# Antibody Fv variants against a DUF559 domain-containing protein

The target is a DUF559 domain-containing protein from Pseudomonadota.

Target sequence: MTKEPTDFARQLRQRETHAEKLLWKRLRGGRLDGLKFRRQHPVGRYFADFACESARLIVELDGGVHDQDDTHLNDHVRQQEIEALGWFVLRFRNEQVTVALDTVLDAIRVQAQMAVTVSSHPPVG

Starting Fv, numbered sequentially along each chain: VH: EVQLVESGGGLVQPKGSLKLSCAASGFTFSDNEMNWVRQAPGKGLEWVARIRDKLYNYVTYYADSVKDRFTISRDDSQSMLYLQMNNLKTEDTAMYYCVRNFFDYWGQGTSVTVSS VL: DIQMTQSPASLSASVGETVTITCRASGNTFGVVAWFQQKQGKSPQLLVYNAKRRVDGVPSRFSGSGSGTQYSLKINSLQPEDFGSYYCQHTLGRPFTFGGGTKLEIK

Co-folded model of the target and the binder:
């Protein structure tokens, strides 16, 4: 039957891949409000999971809930460095994407529209 | 500058009808989803209806309290938002606000009173 | 439907004080929460979106925070123009539910 440690590790990895695929299917090809996202976008010394240049928006998916203290510290430093380069970072857990995808998309839409609509560059005509 | 100007409010009897309008300017109206939000006298805010833009085929959504009685619509060529209100009830008495997108800009409101 | 429970319903404070208004959601809103100010006789104005992002032009004495089901709006060093009503809102799906409001009055 199940080989518990090996099967658990495989299941966890499959969940992370699944969340990335679910989100990408909704972001690709301008499907979300016409926003152009890229995967694995280079930002400084990091690669962002998803990036929208026109909104200066990065979307990051965090893995499981294991060892959250170490993950929290590393994510904070990473986020500070990315924000110093002029990006806004939205971070979601994989579980949020798999359980509440439309909620994740709404948060992305709100941030992107606010960045474009109320940017530091007032619209002309 | 963004402007949203509501009109068409007034006094109407129960079971009557009223159509509200909102004139929009200062932004590309056709690229924006639009909402109506109401506020009964001395009460809080209640979302009423939303209409999406052309990219989303003008899909509409309504609060349960107004479903099947109210109709939200838009005319992108004139930059106008509308709310047709039928079978009005006294509990529909409120200030009605025209509201852009994710609520980043609000009109001044138009007052609707439903009373016998 | 996710309900937003806002507290307190009313609050008296003096100019220069710091106040905090809270909003509890009946389900996880994932940070998709906005805060509005409504001065007497005026329409609401957006202050904060996505829980902690200030709209451009909103004074830095306003700060939003929170996650999950618990959110707060903090106003440091109250000014005379800050008195009025405040509302939280989630912008997840439909309906877009508002909190019941907090009336902030001068002491």
């Amino acid at each position: 039957m199940t080989k518990e440690p090996t099967d658990f590790a495989r299941q966890l990895r499959q969940r992370e891949t699944h969340a990335e695929k679910l989100l990408w299917k909704r972001l690709r090809g301008g499907r979300l409000d016409g926003l152009k996202f890229r995967r694995q976008h280079p930002v400084g010394r990091y690669f962002a999971d998803f990036a929208c240049e026109s909104a200066r928006l990065i979307v990051e998916l965090d893995g499981g809930v294991h060892d959250q203290d170490d993950t929290h510290l590393n994510d904070h430093v990473r986020q500070q460095e990315i924000e110093a380069l002029g990006w806004f970072v939205l971070r979601f857990r994989n579980e949020q994407v798999t359980v509440a995808l439309d909620t994740v998309l709404d948060a992305i839409r709100v941030q992107a529209q606010m960045a474009v609509t109320v940017s530091s560059h007032p619209p002309v005509g | 500058e963004v402007q949203l100007v509501e009109s068409g409010g007034g006094l109407v009897q129960p079971k009557g009808s009223l159509k509200l309008s909102c004139a929009a300017s200062g932004f590309t109206f056709s690229d924006n989803e639009m909402n109506w939000v109401r506020q009964a006298p001395g009460k809080g805010l209640e979302w009423v209806a939303r209409i999406r833009d052309k990219l989303y085929n003008y899909v509409t959504y309504y609060a349960d309290s107004v479903k099947d009685r109210f109709t939200i619509s838009r005319d992108d060529s004139q930059s106008m938002l509308y709310l047709q209100m039928n079978n009005l009830k006294t509990e529909d008495t409120a200030m009605y606000y025209c509201v852009r997108n994710f609520f980043d800009y609000w009109g001044q409101g138009t007052s609707v009173t439903v009373s016998s | 439907d996710i309900q937003m429970t806002q507290s307190p319903a009313s609050l008296s404070a003096s100019v220069g004080e710091t106040v905090t208004i809270t909003c509890r959601a009946s389900g996880n809103t994932f940070g998709v929460v906005a805060w509005f100010q409504q001065k007497q006789g005026k329409s609401p104005q957006l202050l904060v979106y996505n829980a902690k992002r200030r709209v451009d032009g909103v004074p830095s004495r306003f700060s939003g925070s929170g996650s999950g089901t618990q959110y707060s709006l903090k106003i440091n060093s109250l000014q005379p123009e800050d008195f009025g009503s405040y509302y939280c809102q989630h912008t997840l799906g439909r309906p877009f539910t508002f909190g019941g409001g907090t009336k902030l009055e001068i002491k």

All structures are computed rather than measured, and each change in binding reflects how a structure prediction model rates that variant's interface.

## 1. Light-chain Thr29→Asp

Thr29→Asp, in CDR-L1, is predicted to leave binding about the same. The threonine only grazes target Thr103, and the aspartate makes similarly faint contact with target Gln96. The position appears too peripheral for a negative charge to matter much. The starting design remains the incumbent.

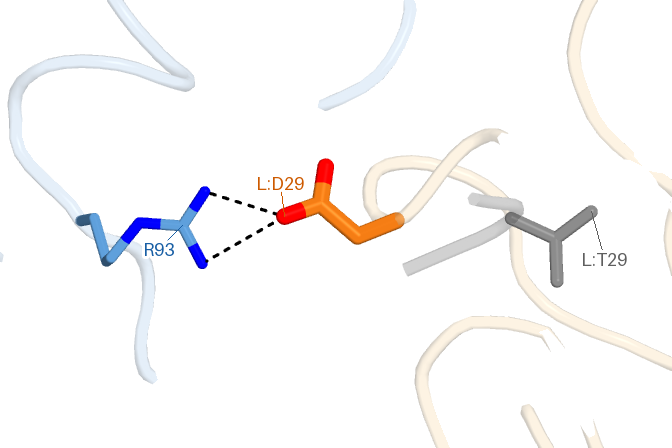
Light-chain Thr29→Asp near target Arg93, with the old binder laid onto the new pose, the old side chain in gray, the new one in orange and target residues in blue. Throughout, dashed lines are the polar contacts of just the one model drawn; the discussion ignores those that don't recur across predictions.

## 2. Light-chain Gly93→His

With Gly93→His in CDR-L3, the Fv is far less likely to bind, by the model. The glycine's backbone hydrogen-bonds to Asp106 on a target helix, whereas the mutant cannot be placed on the target with confidence. Glycine allows a close approach and unusual backbone angles, and histidine may deny the loop either one. The incumbent is kept.

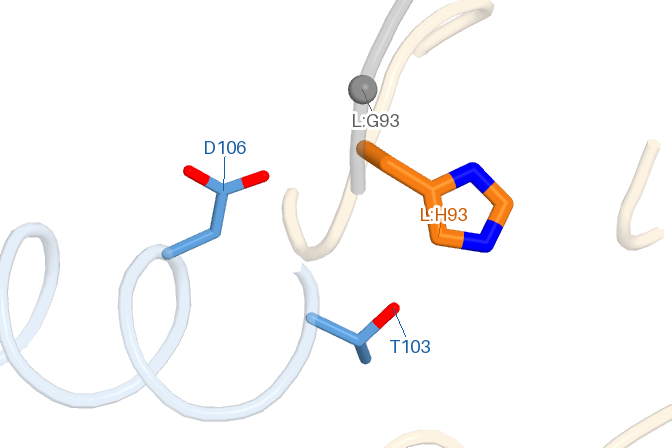
Light-chain Gly93→His with target Thr103 and Asp106.

## 3. Heavy-chain Phe102→Gln

The CDR-H3 mutation Phe102→Gln is predicted to weaken binding greatly. The phenyl ring lies against target Arg109, Val110 and Gln113, and with glutamine the model finds no reliable binding arrangement. A flexible polar amide is probably a poor substitute for a flat, nonpolar ring on this helical surface. The mutation is dropped.

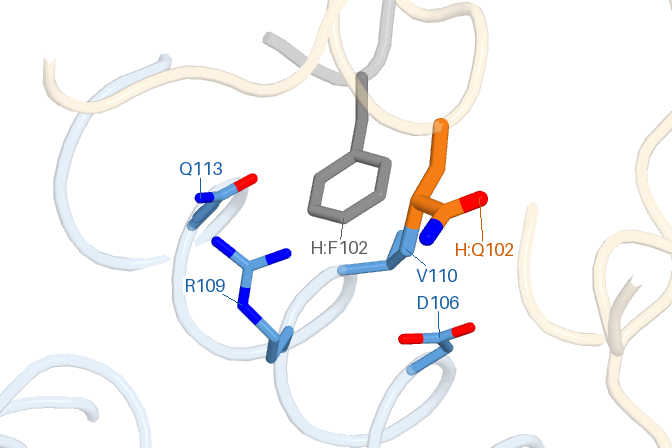
Heavy-chain Phe102→Gln with target Asp106, Arg109, Val110 and Gln113.

## 4. Light-chain Thr91→Leu

Thr91→Leu, in CDR-L3, is predicted to strengthen binding greatly. The threonine merely brushes target Asp106 and Val110, while the longer, nonpolar leucine packs against target Met114.

The Fv also shifts on the target. Light-chain Asn50 now hydrogen-bonds to the backbone of target Gln111, the backbone of light-chain Phe30 bonds to the same glutamine, and light-chain Tyr49 reaches target Val118. Heavy-chain Phe102 gives up its packing on target Arg109. The gain plausibly comes from both the new hydrophobic contact and the repositioning that accompanies it. This mutant becomes the incumbent.

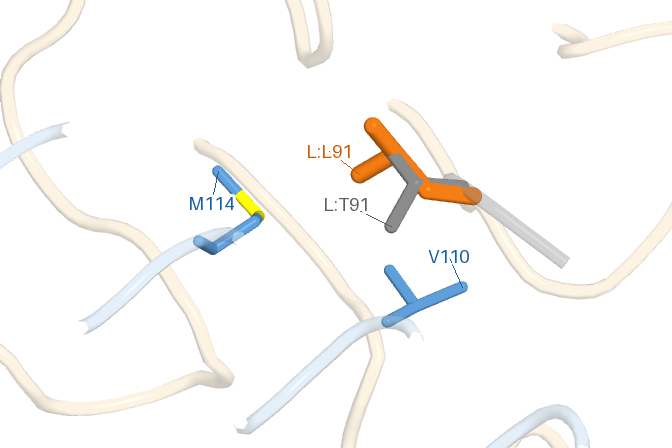
Light-chain Thr91→Leu with target Val110 and Met114, the old binder laid onto the new pose.

## 5. Light-chain Tyr49→Lys/Arg53→Gln/Leu92→Tyr

Combining Tyr49→Lys/Arg53→Gln/Leu92→Tyr makes binding much less likely, by the model. In the light-chain framework, Tyr49 covers target Met114 and Val118, whereas lysine makes only glancing contacts. In CDR-L2, Arg53 bonds to the backbone of target Ala55 and rests on target Phe88; glutamine instead bonds to target Gln111. In CDR-L3, Leu92 packs against target Asp106 and Ala107, while tyrosine meets target Phe92 and Thr103 and bonds to target Gln96.

The pose moves, and heavy-chain Arg52 gains a salt bridge to target Asp106. However, heavy-chain Phe102 leaves target Met114, and light-chain Phe30 and Asn50 lose their bonds to target Gln111. These losses may outweigh the new contacts, though no single mutation can be blamed. The incumbent stands.

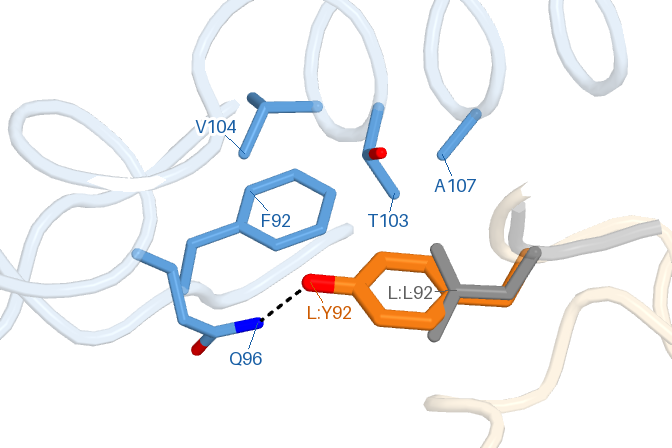
Light-chain Leu92→Tyr with target Phe92, Gln96, Thr103, Val104 and Ala107, the old binder laid onto the new pose.

## 6. Heavy-chain Tyr56→Ala/Tyr105→Phe and light-chain Gly31→Arg

Heavy-chain Tyr56→Ala/Tyr105→Phe together with light-chain Gly31→Arg is predicted to weaken binding. Tyr56, in CDR-H2, packs against and hydrogen-bonds to Asp33 in a target loop. Tyr105, in CDR-H3, rests on target His121, and Gly31, in CDR-L1, skims target Gln111. None of the replacements holds a steady contact with the target.

The Fv shifts, bringing heavy-chain Glu33 near the like-charged target Asp33. Light-chain Leu91 leaves target Met114, and light-chain Phe30 and Asn50 again lose their bonds to target Gln111. The recurrence suggests that this arrangement matters, although the mutations' separate effects are unknown. None is retained.

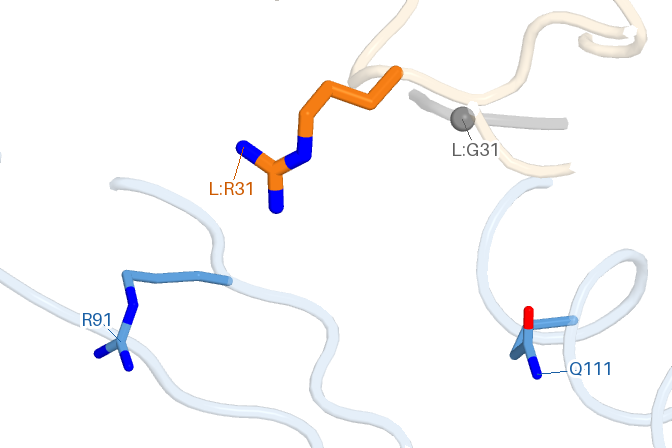
Light-chain Gly31→Arg with target Arg91 and Gln111.

## 7. Heavy-chain Tyr56→Ile/Asp104→Pro and light-chain Arg53→Val

The mutant carrying heavy-chain Tyr56→Ile/Asp104→Pro and light-chain Arg53→Val is far less likely to bind, by the model. In the incumbent, these positions hydrogen-bond to target Asp33, target His121 and the backbone of target Ala55, respectively. The mutant has no dependable pose. None of its new side chains can form such bonds, and proline may also distort CDR-H3, but these possible causes cannot be separated. The incumbent is unchanged.

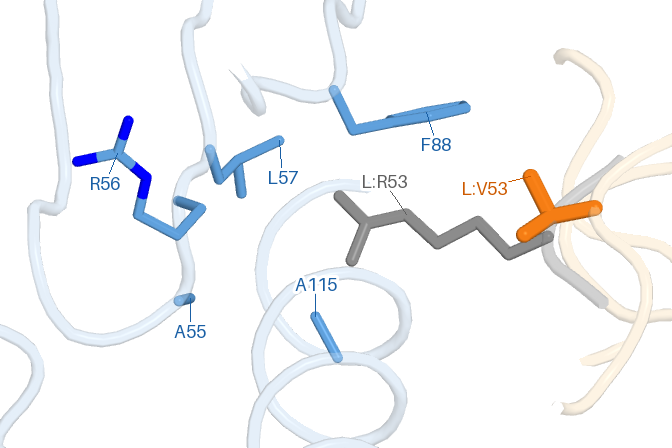
Light-chain Arg53→Val with target Ala55, Arg56, Leu57, Phe88 and Ala115.

## 8. Heavy-chain Tyr56→His and light-chain Arg94→Lys/Phe96→Tyr

Heavy-chain Tyr56→His together with light-chain Arg94→Lys/Phe96→Tyr is predicted to strengthen binding. The smaller histidine ring keeps the hydrogen bond to target Asp33 but no longer packs against it. The two CDR-L3 positions have no steady target contact before or after mutation.

The contacts do not explain the gain, and it cannot be assigned to any one mutation. They do suggest that a hydrogen-bond donor can serve at heavy-chain position 56 without tyrosine's bulk. All three mutations enter the new incumbent.

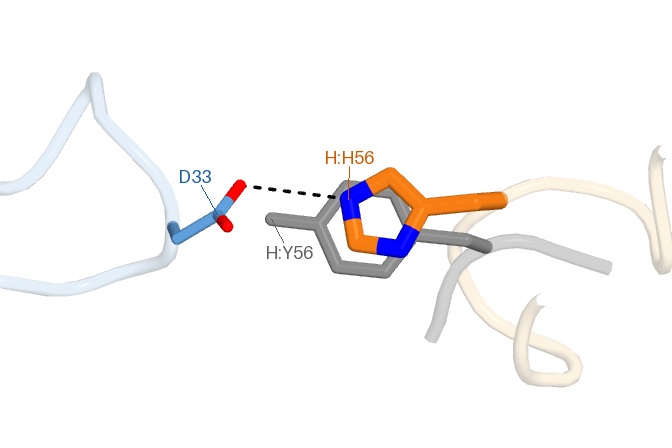
Heavy-chain Tyr56→His with target Asp33.

## 9. Light-chain Lys94→Gly

After Lys94→Gly in CDR-L3, the Fv is more likely to bind, by the model. Neither residue contacts the target steadily. Elsewhere, heavy-chain Arg50 comes near the like-charged target Arg109, and heavy-chain Arg100 loses a hydrogen bond to target His121, neither of which accounts for an improvement. One possibility is that added flexibility helps the loop settle beside light-chain Gly93. The mutant takes over as the incumbent.

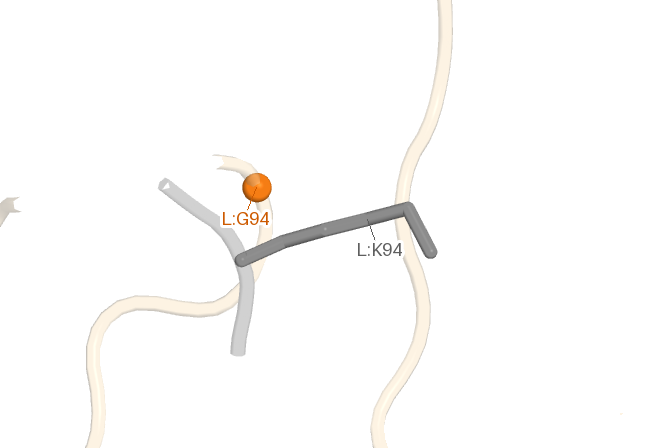
Light-chain Lys94→Gly, with no target residue close enough to be drawn.

## 10. Heavy-chain Phe102→Asn

Phe102→Asn is predicted to weaken binding sharply. In the incumbent, this CDR-H3 ring spans target Val110, Gln113 and Met114, while asparagine retains only the contact with Met114. As with glutamine, an amide seems unable to replace the broad nonpolar surface. Phenylalanine stays.

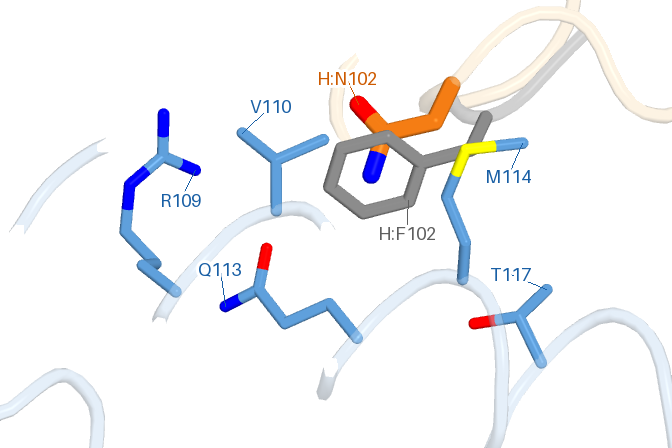
Heavy-chain Phe102→Asn with target Arg109, Val110, Gln113, Met114 and Thr117.

## 11. Heavy-chain Phe102→Tyr

Predicted binding is essentially unchanged by Phe102→Tyr. Tyrosine preserves the packing on target Val110, Gln113 and Met114 and adds a hydrogen bond to target Arg109. Set against the amide mutants, this points to the ring as the important feature. The added bond may do little more than repay the cost of removing water from its partners. The incumbent is retained.

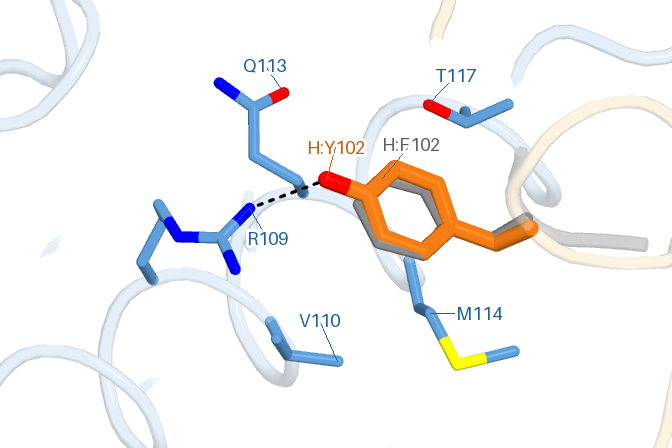
Heavy-chain Phe102→Tyr with target Arg109, Val110, Gln113, Met114 and Thr117.

## 12. Heavy-chain Arg52→Glu/Asn101→Asp/Phe102→Tyr

Arg52→Glu/Asn101→Asp/Phe102→Tyr leaves the Fv much less likely to bind, by the model. Arg52, in CDR-H2, sits near the like-charged target Arg109, but glutamate forms no steady contact in its place. Heavy-chain Arg50 also ceases to approach that arginine. In CDR-H3, Asn101 has no steady target contact and aspartate just reaches target Thr117, while Tyr102 makes the same contacts as it does alone.

Because the tyrosine is neutral by itself, the loss probably involves one or both acidic residues. The contacts do not show why, and relieving the apparent repulsion is not enough to help this mutant. It is set aside.

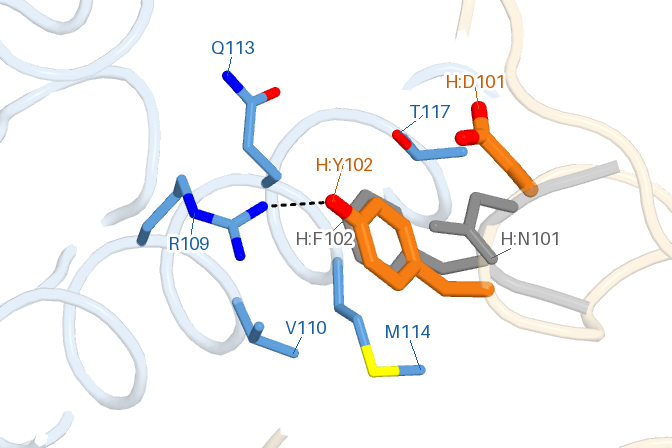
Heavy-chain Asn101→Asp/Phe102→Tyr with target Arg109, Val110, Gln113, Met114 and Thr117.

## 13. Light-chain Asp56→Tyr

With Asp56→Tyr in CDR-L2, the Fv is about as likely to bind as before, by the model. The aspartate lightly touches target Ser119 and Pro123, and the tyrosine packs against Pro123. Aromatic rings often pair well with proline, but this one lies in the target's possibly mobile C-terminal tail, where added contact may be worth little. The incumbent stays.

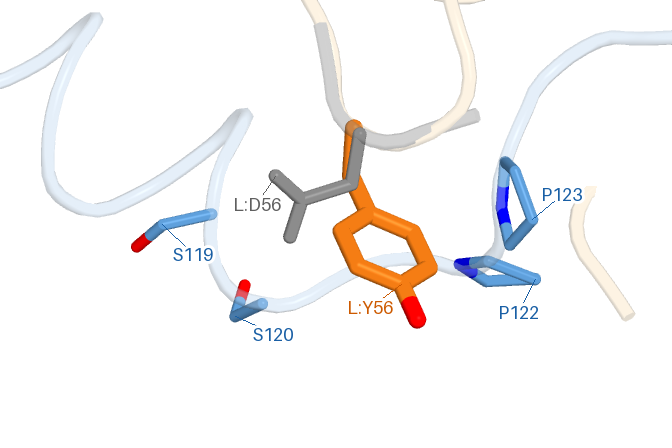
Light-chain Asp56→Tyr with target Ser119, Ser120, Pro122 and Pro123.

## 14. Light-chain Asn50→Phe

Asn50→Phe, in CDR-L2, is predicted to weaken binding severely. The asparagine fits against target Gln111 and hydrogen-bonds to its backbone, whereas the mutant yields no trustworthy complex. Phenylalanine cannot make that bond and may be too large for the space beside the helix. Asparagine is kept.

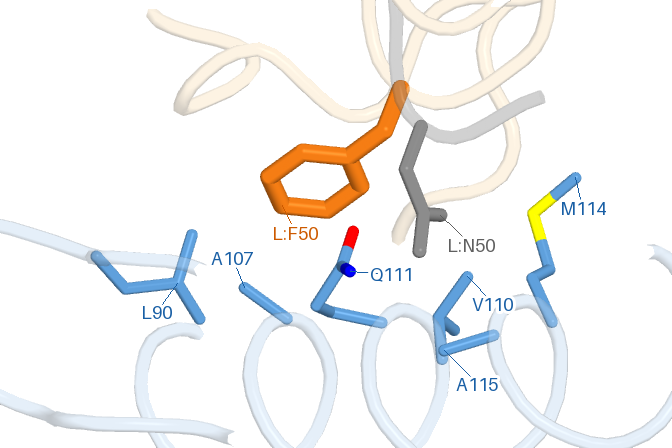
Light-chain Asn50→Phe with target Leu90, Ala107, Val110, Gln111, Met114 and Ala115.

## 15. Light-chain Leu92→His

The CDR-L3 mutation Leu92→His makes the Fv less likely to bind, by the model. Both side chains pack against target Thr103, Asp106 and Ala107, so no lost contact explains the decline. The flat, polar imidazole may simply fit this patch less well than leucine's branched hydrocarbon. The mutation is not adopted.

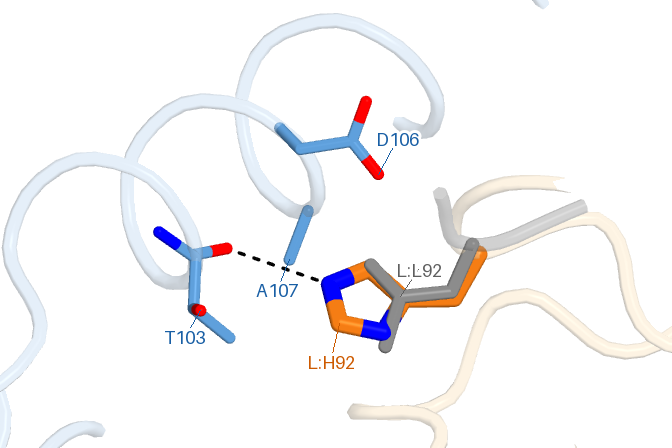
Light-chain Leu92→His with target Thr103, Asp106 and Ala107.

## Resulting design

The best design is mutant 9, which is predicted to bind far more strongly than the starting Fv and has a confidently modelled interface. It carries heavy-chain Tyr56→His and light-chain Thr91→Leu/Arg94→Gly/Phe96→Tyr.

Final sequences: VH: EVQLVESGGGLVQPKGSLKLSCAASGFTFSDNEMNWVRQAPGKGLEWVARIRDKLHNYVTYYADSVKDRFTISRDDSQSMLYLQMNNLKTEDTAMYYCVRNFFDYWGQGTSVTVSS VL: DIQMTQSPASLSASVGETVTITCRASGNTFGVVAWFQQKQGKSPQLLVYNAKRRVDGVPSRFSGSGSGTQYSLKINSLQPEDFGSYYCQHLLGGPYTFGGGTKLEIK

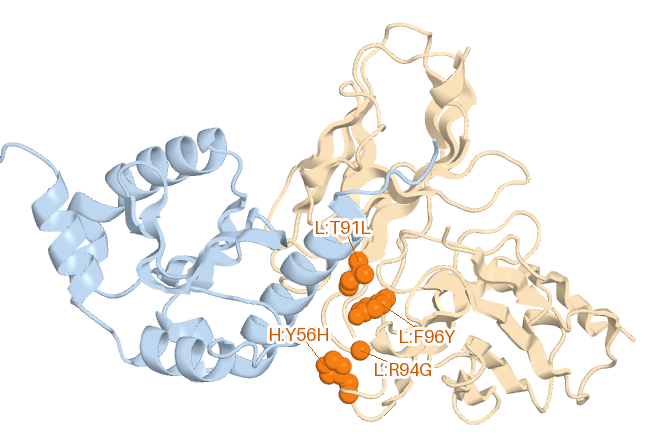
The final complex, with the target in pale blue, the binder in pale orange and side chains that differ from the start as orange spheres.

## What the predictions favor

The modelled interface centers on the target's helical stretch from Thr103 to Val118. The predictions favor nonpolar packing around target Val110 and Met114, with phenylalanine or tyrosine at heavy-chain 102 and leucine at light-chain 91. Further along, they favor leucine over histidine at light-chain 92 and glycine at light-chain 93, whose backbone bonds to target Asp106. Light-chain 50 appears to need a compact hydrogen-bonding residue such as asparagine, facing target Gln111.

Other contacts are supported less directly. Light-chain Tyr49 covers target Met114 and Val118, light-chain Arg53 engages target Ala55 and Phe88, and a donor at heavy-chain 56 meets target Asp33; these are changed only in combinations. Light-chain Phe30 packs on target Phe92, Gln96, Thr103 and Ala107, and light-chain Lys52 and heavy-chain Glu33 form salt bridges with target Glu83 and Arg109, respectively, but none is tested by mutation. Glycine is preferred to lysine at light-chain 94 despite making no steady contact.

The predictions argue against amides at heavy-chain 102, bulky rings at light-chain 50 or 93, and combinations that pull the light chain off target Gln111. They also disfavor introducing acidic residues together at heavy-chain 52 and 101. The substitutions tried at peripheral light-chain positions 29 and 56 offer no clear predicted gain.